The target is the divalent-cation tolerance protein CutA from Hyphomicrobiaceae, with this sequence: MTSQAEFVLVYTTAPELGVAEAIGVQLVEEGLAACVNVLPGMRSIYSWQGEVQRDDEVVALIKTRSALSDRVIDRIEELHPYDVPAAFVISTSGGSIEFLKWVGEQTGGAA

The starting binder is a nanobody (VHH): EVQLVESGGGVVQPGGSLRLSCVASRIGYSLKWMAWYRQTPGNQRDWLATITKDDMPYYADSVKGRFTVSRDNAKNTVYLQMNSLRPEDTALYYCRDITDKYWGQGTLVTVSS

Predicted starting complex, target first:
């Protein structure tokens, strides 16, 4: 199995749809992501200054090569309207051979 | 604490053009990520366009090619140029400060023959 740990999802969130789309388009155009799924309708629940906060936000799932994950996170931090955006890497344990080959091709790797 | 004030709305015929402006009040305030939304009665606000802190524009499919977002940082102003207006563009148009989460009061656009 050669697909494990070679490909990842980078998870990030955005305050609004337009932010997630902007980040997604940029990452794809720069070849840092093969695909970005933008999922609106997320409720963010967290504690701030002793009070529970509820925000409507958007999830972005970024499909890329593991080797690019640090660059993707750096690029998200440069683009994102938040000073400290949520961004972390989700490892894969495998995937469709043809799909993963396509991900490699879109991100500047011949695999 | 920061007020966003939209202007430039009005009544136009189908196929016409309008330019909306959104001015941020407060000396020393800097516009970063900004957006335009619109709303019809009984519906949620619809995203139209975003301009990043680096002046890169992004658009919803429904307005791509017809609307242009831009800004003038020296005037603390964001613009929405609306061309080829259609009756379905009739709405209340809002300026949005994404970074600091402010809304403007809205400016009404009516497209009607």
């Amino acid at each position: 199995m050669t697909s494990q740990a070679e490909f990842v999802l980078v998870y990030t969130t955005a305050p609004e749809l337009g932010v997630a789309e902007a980040i997604g388009v940029q990452l794809v155009e720069e070849g840092l992501a093969a695909c970005v799924n933008v999922l609106p309708g997320m409720r963010s629940i967290y504690s701030w200054q002793g009070e529970v906060q509820r925000d409507d936000e958007v999830v972005a799932l970024i499909k890329t090569r593991s080797a690019l994950s640090d660059r993707v996170i750096d690029r998200i931090e440069e683009l994102h309207p938040y000073d400290v955006p949520a961004a972390f890497v989700i490892s894969t344990s495998g995937g469709s051979i043809e799909f993963l080959k396509w991900v490699g091709e879109q991100t500047g790797g011949a695999a | 604490e920061v007020q966003l004030v939209e202007s430039g709305g009005g009544v136009v015929q189908p196929g016409g053009s309008l330019r909306l402006s959104c001015v941020a009040s407060r000396i020393g305030y800097s516009l970063k990520w900004m957006a335009w939304y619109r709303q019809t009665p009984g519906n949620q606000r619809d995203w139209l366009a975003t301009i990043t802190k680096d002046d890169m524009p992004y658009y919803a499919d429904s307005v791509k090619g017809r609307f242009t977002v831009s800004r003038d940082n020296a005037k603390n102003t964001v613009y929405l140029q609306m061309n080829s207006l259609r009756p379905e563009d009739t709405a209340l148009y809002y300026c949005r400060d994404i970074t600091d989460k402010y809304w403007g009061q809205g400016t009404l656009v009516t497209v009607s023959s």

Residues are numbered sequentially along each chain, not by an antibody scheme. The site centers on a target helix carrying L17, G18, V19, E21, A22, I23, V25, Q26 and E29, preceded by the loop residues P15 and E16. Alongside lies another helix, with R75, E78 and L79, which leads into a loop at H80 and P81. The nanobody meets this surface with its three CDR loops and the framework residues Y37 and W47.

Every structure and binding effect here is computed, and none has been checked by experiment. Each step edits the running best, initially the starting binder, and is compared with it.

## Step 1: T50I

The binder's T50, in CDR2, rests against target G18. Once T50I is introduced, the predicted interaction with the target strengthens, and this design becomes the running best.

I50 keeps the contact with G18 and also reaches V19. Elsewhere, binder R96 stops packing against target E16 but keeps its salt bridge to it. Glycine has no side chain, so it leaves room for a partner close to the helix. Isoleucine, branched like threonine but longer and nonpolar, probably fills that room better.

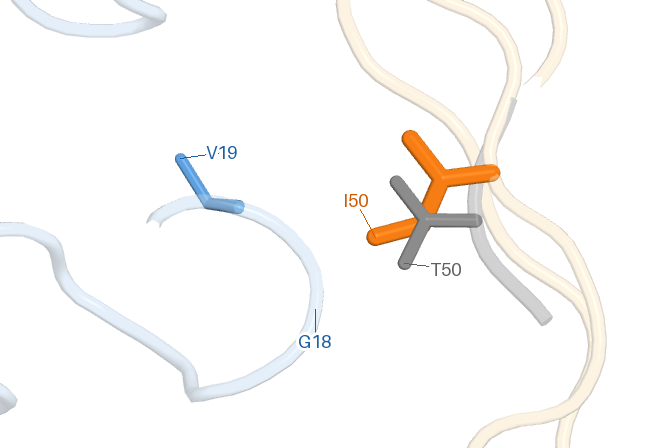
T50I beside target G18 and V19, with the old side chain in gray, the new one in orange and target residues in blue. In every panel, a dashed line is a polar contact in that particular model; the text goes by what most predictions agree on, which may be fewer bonds.

## Step 2: W33V

The binder's W33, in CDR1, lies against target V19, A22, L79, H80 and P81 and hydrogen-bonds to the backbone of L79. The model says W33V greatly weakens the interface, so W33 stays.

V33 touches only P81, and binder K53 loses its hydrogen bond to the target's E78 backbone. New contacts from binder T99 to P81 and binder K101 to target D55 do not compensate. Valine is hydrophobic too, but it seems too small to span both helices, and it lacks tryptophan's ring NH for hydrogen bonding.

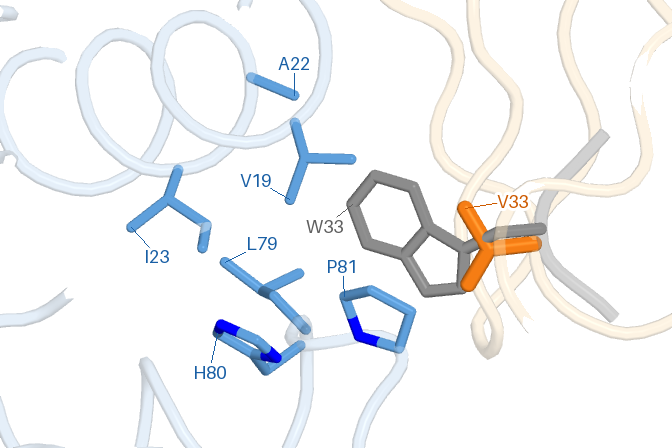
W33V with target V19, A22, I23, L79, H80 and P81.

## Step 3: Y58V

The binder's Y58, in CDR2, covers target A22 and V25 and hydrogen-bonds to Q26. Here's what Y58V does: it lowers predicted affinity, and the running best is unchanged.

V58 retains only A22, although nearby binder M56 now leans on Q26. The shorter side chain probably leaves part of the helix face uncovered.

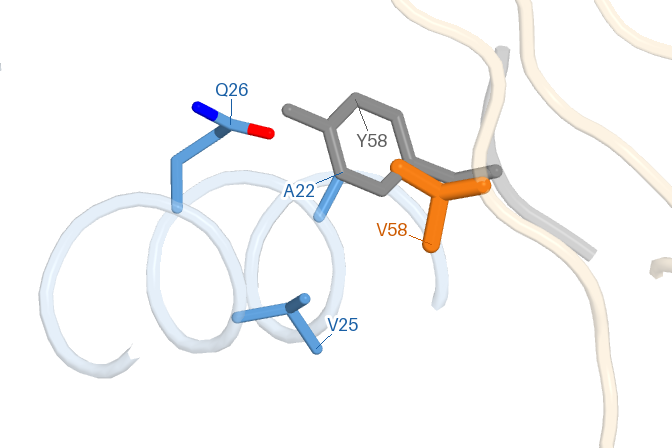
Y58V with target A22, V25 and Q26.

## Step 4: K53T/Y58E/R96K/I98L

In the binder's CDR2, K53 hydrogen-bonds to the backbone of target E78 and H80, while Y58 contacts A22, V25 and Q26. In CDR3, R96 forms the salt bridge with target E16, and I98 packs against E16, V19 and P81. On this prediction, K53T/Y58E/R96K/I98L would make binding much weaker, so the set is dropped.

The binder shifts on the target. T53 and K96 have no stable contacts, and L98 only grazes V19, P81 and Y82. E58 sits against G18, E21 and A22, bringing its negative charge near that of E21. Repulsion and the lost salt bridge are plausible costs, but no single edit can be blamed.

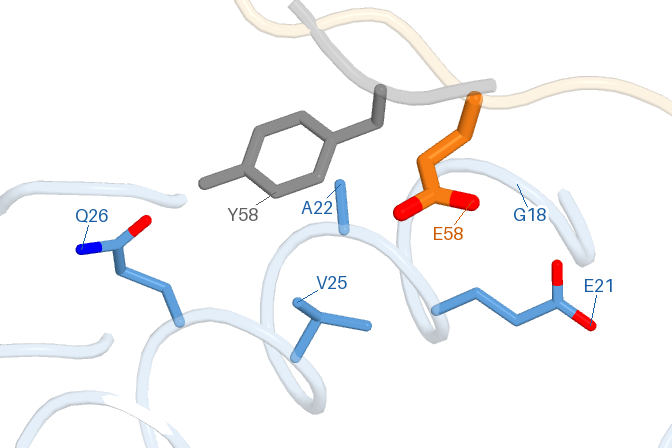
Y58E with target G18, E21, A22, V25 and Q26.

## Step 5: Y58A

Binder Y58 again starts out on target A22, V25 and Q26. If you make Y58A, predicted binding goes down sharply, so tyrosine remains.

A58 touches A22 alone, and binder K53 loses its hydrogen bond to the target's H80 backbone. A methyl group offers even less surface than valine, which may account for the larger penalty.

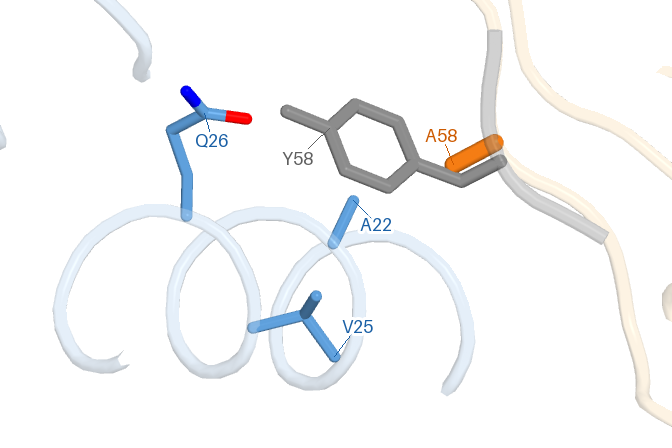
Y58A with target A22, V25 and Q26.

## Step 6: Y58I

This edit puts a branched aliphatic side chain where the binder's tyrosine meets target A22, V25 and Q26. Once Y58I is introduced, the modeled interaction weakens greatly, and the edit is not kept.

I58 also reaches only A22, and binder I50 loses touch with target V19. Isoleucine is larger than valine yet fares worse, so size alone cannot explain this position. Its shape may disturb the neighboring packing.

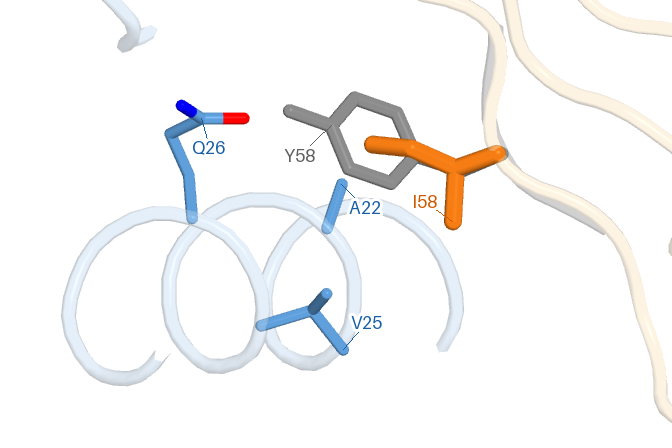
Y58I with target A22, V25 and Q26.

## Step 7: Y58D/I98T/T99V/K101I

Binder Y58 contacts target A22, V25 and Q26. In CDR3, I98 sits on E16, V19 and P81, while T99 just brushes P81 and K101 lightly touches D55 and Y82. The model says Y58D/I98T/T99V/K101I severely weakens the interface, and the running best stands.

The variant cannot be placed on the target with confidence, so there are no new contacts to read. An acid near target E21 and a smaller, more polar residue at 98 could both hurt, but their effects cannot be separated from the other edits.

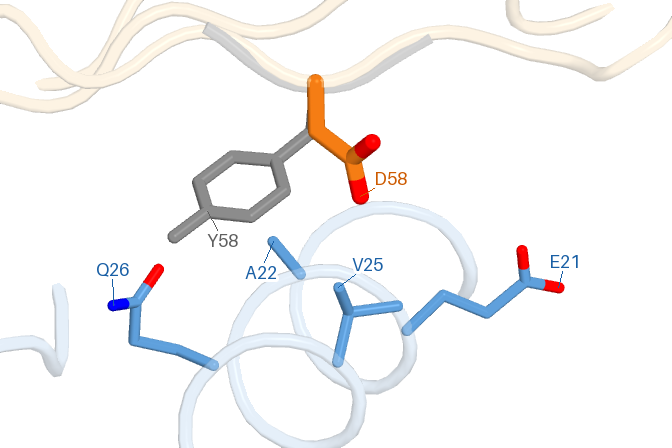
Y58D, with the variant laid onto the earlier design's pose, beside target E21, A22, V25 and Q26.

## Step 8: T99N

The binder's T99 makes only glancing contact with target P81. Here's what T99N does: it raises predicted affinity, and the running best now carries T50I/T99N.

N99 hydrogen-bonds to the backbone of P81. Proline has no backbone NH, but its carbonyl can accept a hydrogen bond. Asparagine's amide extends farther than threonine's hydroxyl, which probably brings a donor within range.

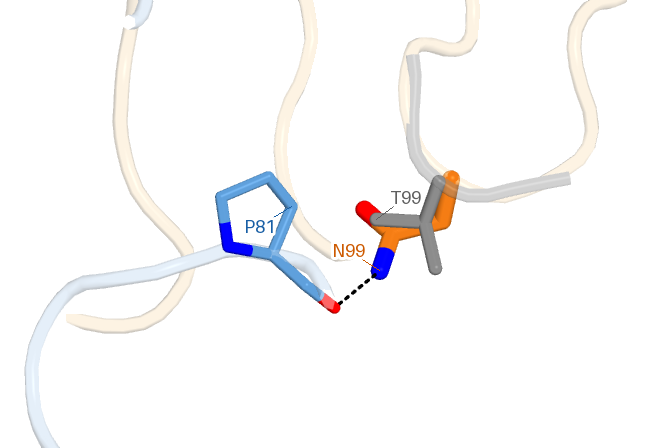
T99N with target P81.

## Step 9: I98L

Binder I98 is nestled among target E16, V19 and P81. On this prediction, I98L would make binding far weaker, so isoleucine stays.

L98 keeps only P81. Binder N99 trades its backbone hydrogen bond for packing on P81 and a hydrogen bond to target D83, and binder W47 loses contact with target E21. Leucine has the same atoms as isoleucine but branches one carbon farther out. This spot therefore appears to select for shape as well as hydrophobicity.

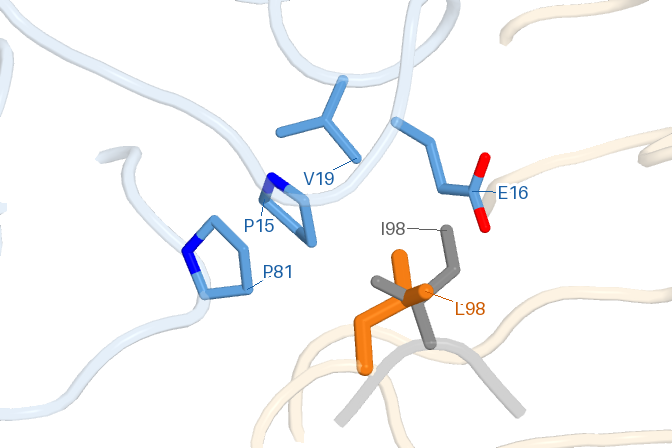
I98L with target P15, E16, V19 and P81.

## Step 10: I50Q

Binder I50 lies against target G18 and V19. If you make I50Q, expected binding falls steeply, and the edit is discarded.

No reliable pose emerges. A likely difficulty is that glutamine brings a long polar side chain into a close, nonpolar contact, where its amide would give up water with few partners to replace it.

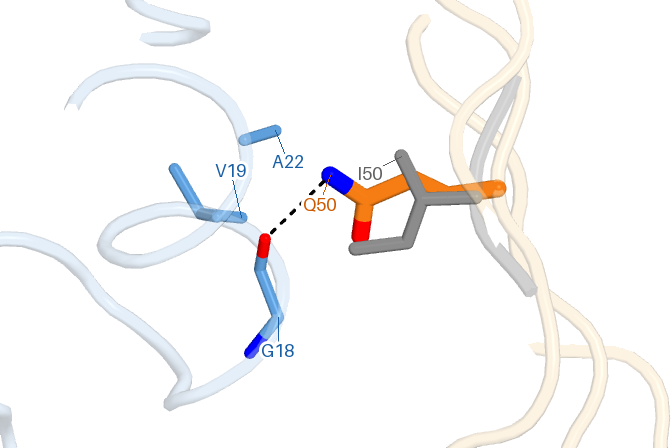
I50Q with target G18, V19 and A22.

## Step 11: Y58R

Binder Y58 still packs against target A22 and V25 and hydrogen-bonds to Q26. Once Y58R is introduced, the predicted interaction becomes much weaker, leaving the running best as it is.

R58 preserves all those contacts and adds a salt bridge to target E29, while binder I50 loses contact with G18. The contacts do not readily explain so large a drop. An added salt bridge is no guarantee of a better design.

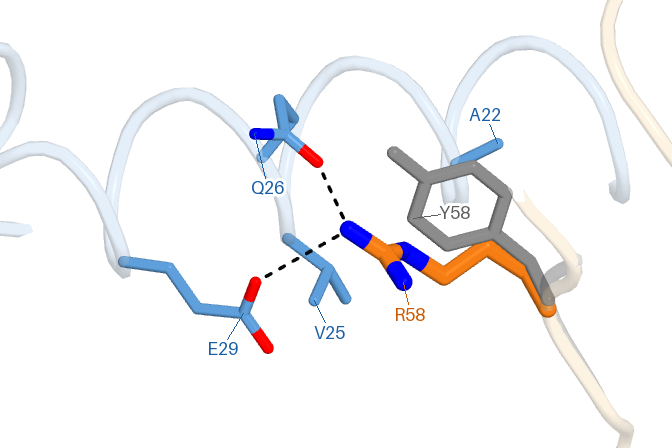
Y58R with target A22, V25, Q26 and E29.

## Step 12: K53P/D54E/M56F/Y58V

These edits all lie in the binder's CDR2. K53 hydrogen-bonds to the backbone of target E78, D54 has no consistent partner, M56 rests on Q26, and Y58 contacts A22, V25 and Q26. The model says K53P/D54E/M56F/Y58V strengthens the interface, and the whole set joins the running best.

P53 makes no lasting contact. E54 forms a salt bridge with target R75, though it also approaches the like-charged E78. F56 spreads over V25, Q26 and E29, and V58 packs against E21, A22 and V25. Binder W33 gains target I23 and loses H80.

Recall that Y58V alone was unfavorable. Here the ring of F56 may supply the coverage that tyrosine provided, while proline may stiffen the loop. The gain belongs to the combination, since no variant isolates its source.

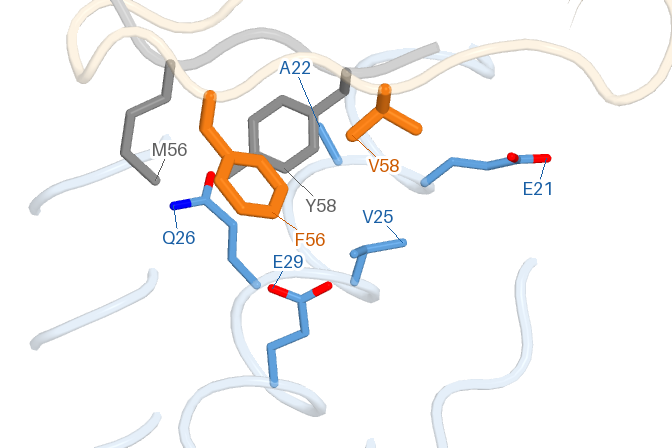
Y58V and M56F with target E21, A22, V25, Q26 and E29.

## Step 13: I50W

In the new running best, binder I50 still touches target G18 and V19. Here's what I50W does: it sharply lowers predicted affinity, so I50 is retained.

The model finds no convincing pose. The room over G18 is probably too shallow for tryptophan. Taken with the threonine and glutamine results, this suggests a need for a nonpolar side chain of moderate size.

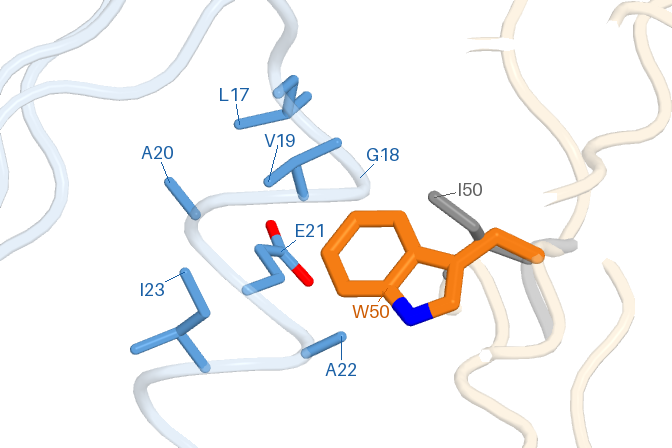
I50W, with the variant laid onto the earlier design's pose, beside the target helix from L17 to I23.

## Step 14: W33V

Binder W33 now packs against target V19, A22, I23, L79 and P81, and still hydrogen-bonds to the L79 backbone. On this prediction, W33V would make binding much weaker, and tryptophan is kept.

This time the variant has no dependable pose at all. The changes made since step 2 apparently cannot substitute for the large ring linking the two helices.

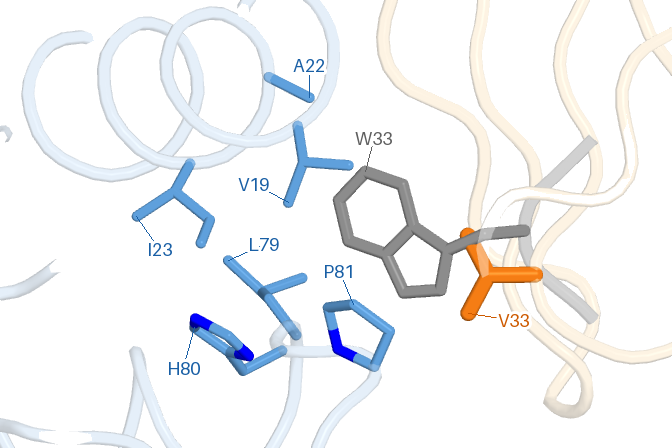
W33V with target V19, A22, I23, L79, H80 and P81.

## Step 15: I50T/T52D/V58W/I98T

In the binder, I50 contacts target G18 and V19, and T52 skims A22 and Q26. V58 covers E21, A22 and V25, and I98 meets E16, V19 and P81. If you make I50T/T52D/V58W/I98T, predicted binding goes down, so none of these edits is carried forward.

The binder settles into a different pose. T50 hydrogen-bonds to E16, D52 scarcely reaches A22, W58 covers G18, E21, A22 and V25, and T98 sits on P15 and P81. Binder W33 loses its packing on I23 and L79, W47 swaps E21 for E16, and K101 gains target Y82. Lost nonpolar packing around V19 and L79 may outweigh the additions, though the individual effects are unresolved.

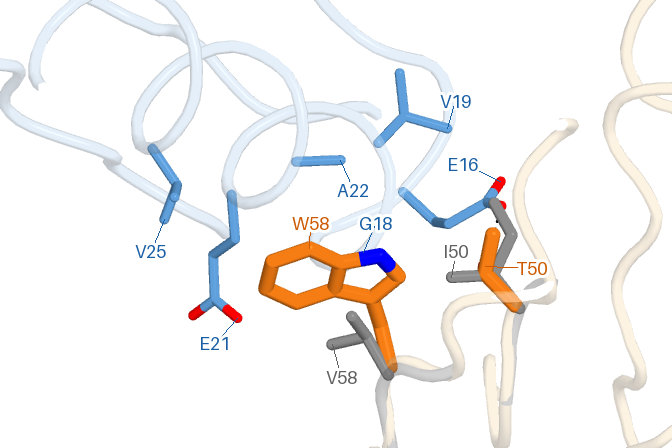
V58W and I50T, with the old binder laid onto the new pose, beside target E16, G18, V19, E21, A22 and V25.

## Step 16: I98W

Binder I98 continues to pack against target E16, V19 and P81. Once I98W is introduced, the modeled interaction weakens drastically, and the running best holds.

No trustworthy pose is found. Tryptophan probably overfills a space where even leucine fits poorly.

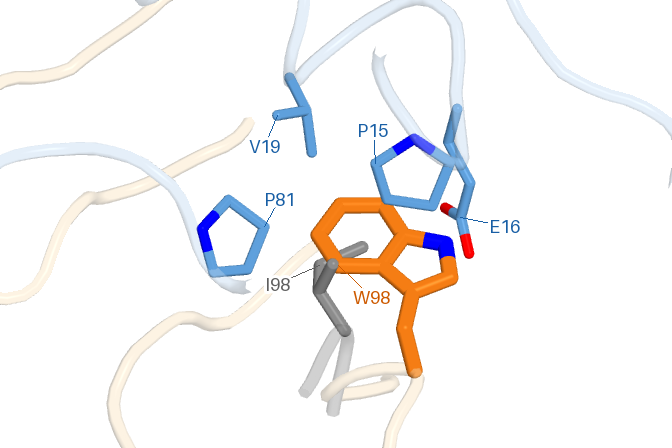
I98W, with the variant laid onto the earlier design's pose, beside target P15, E16, V19 and P81.

## The resulting design

The overall best comes from step 12 and carries T50I/K53P/D54E/M56F/Y58V/T99N. Its interface is modeled with confidence, and it is predicted to bind far better than the starting nanobody.

Its sequence is: EVQLVESGGGVVQPGGSLRLSCVASRIGYSLKWMAWYRQTPGNQRDWLAIITPEDFPVYADSVKGRFTVSRDNAKNTVYLQMNSLRPEDTALYYCRDINDKYWGQGTLVTVSS

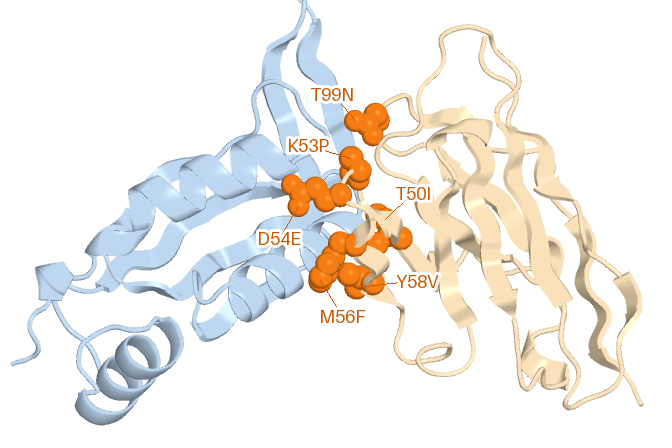
The whole final complex, with the target in pale blue, the binder in pale orange and side chains that differ from the start as orange spheres.

## What this target wants

The predictions favor a closely fitted nonpolar core around target G18, V19, A22, L79 and P81. On the binder, that means tryptophan at 33 to span the helices and bond to the L79 backbone, and isoleucine at both 50 and 98. Framework W47, never edited, covers target L17, G18 and E21.

Binder positions 56 and 58 are best considered together. Among single edits, nothing tried improves on Y58, but V58 is favored as part of the loop containing P53, E54 and F56.

Around the core, the models favor a hydrogen-bond donor at binder 99, supplied by asparagine, for the target's P81 backbone. The best design also pairs binder Y37 and R96 with target E16, and binder E54 with target R75, although none of these contacts is tested in isolation.

The predictions argue against shrinking W33, putting glutamine or tryptophan at 50, or replacing I98 with leucine or tryptophan. They also discourage charge at 58: arginine fares poorly despite its salt bridge, and acids, near target E21, appear only in unfavorable combinations.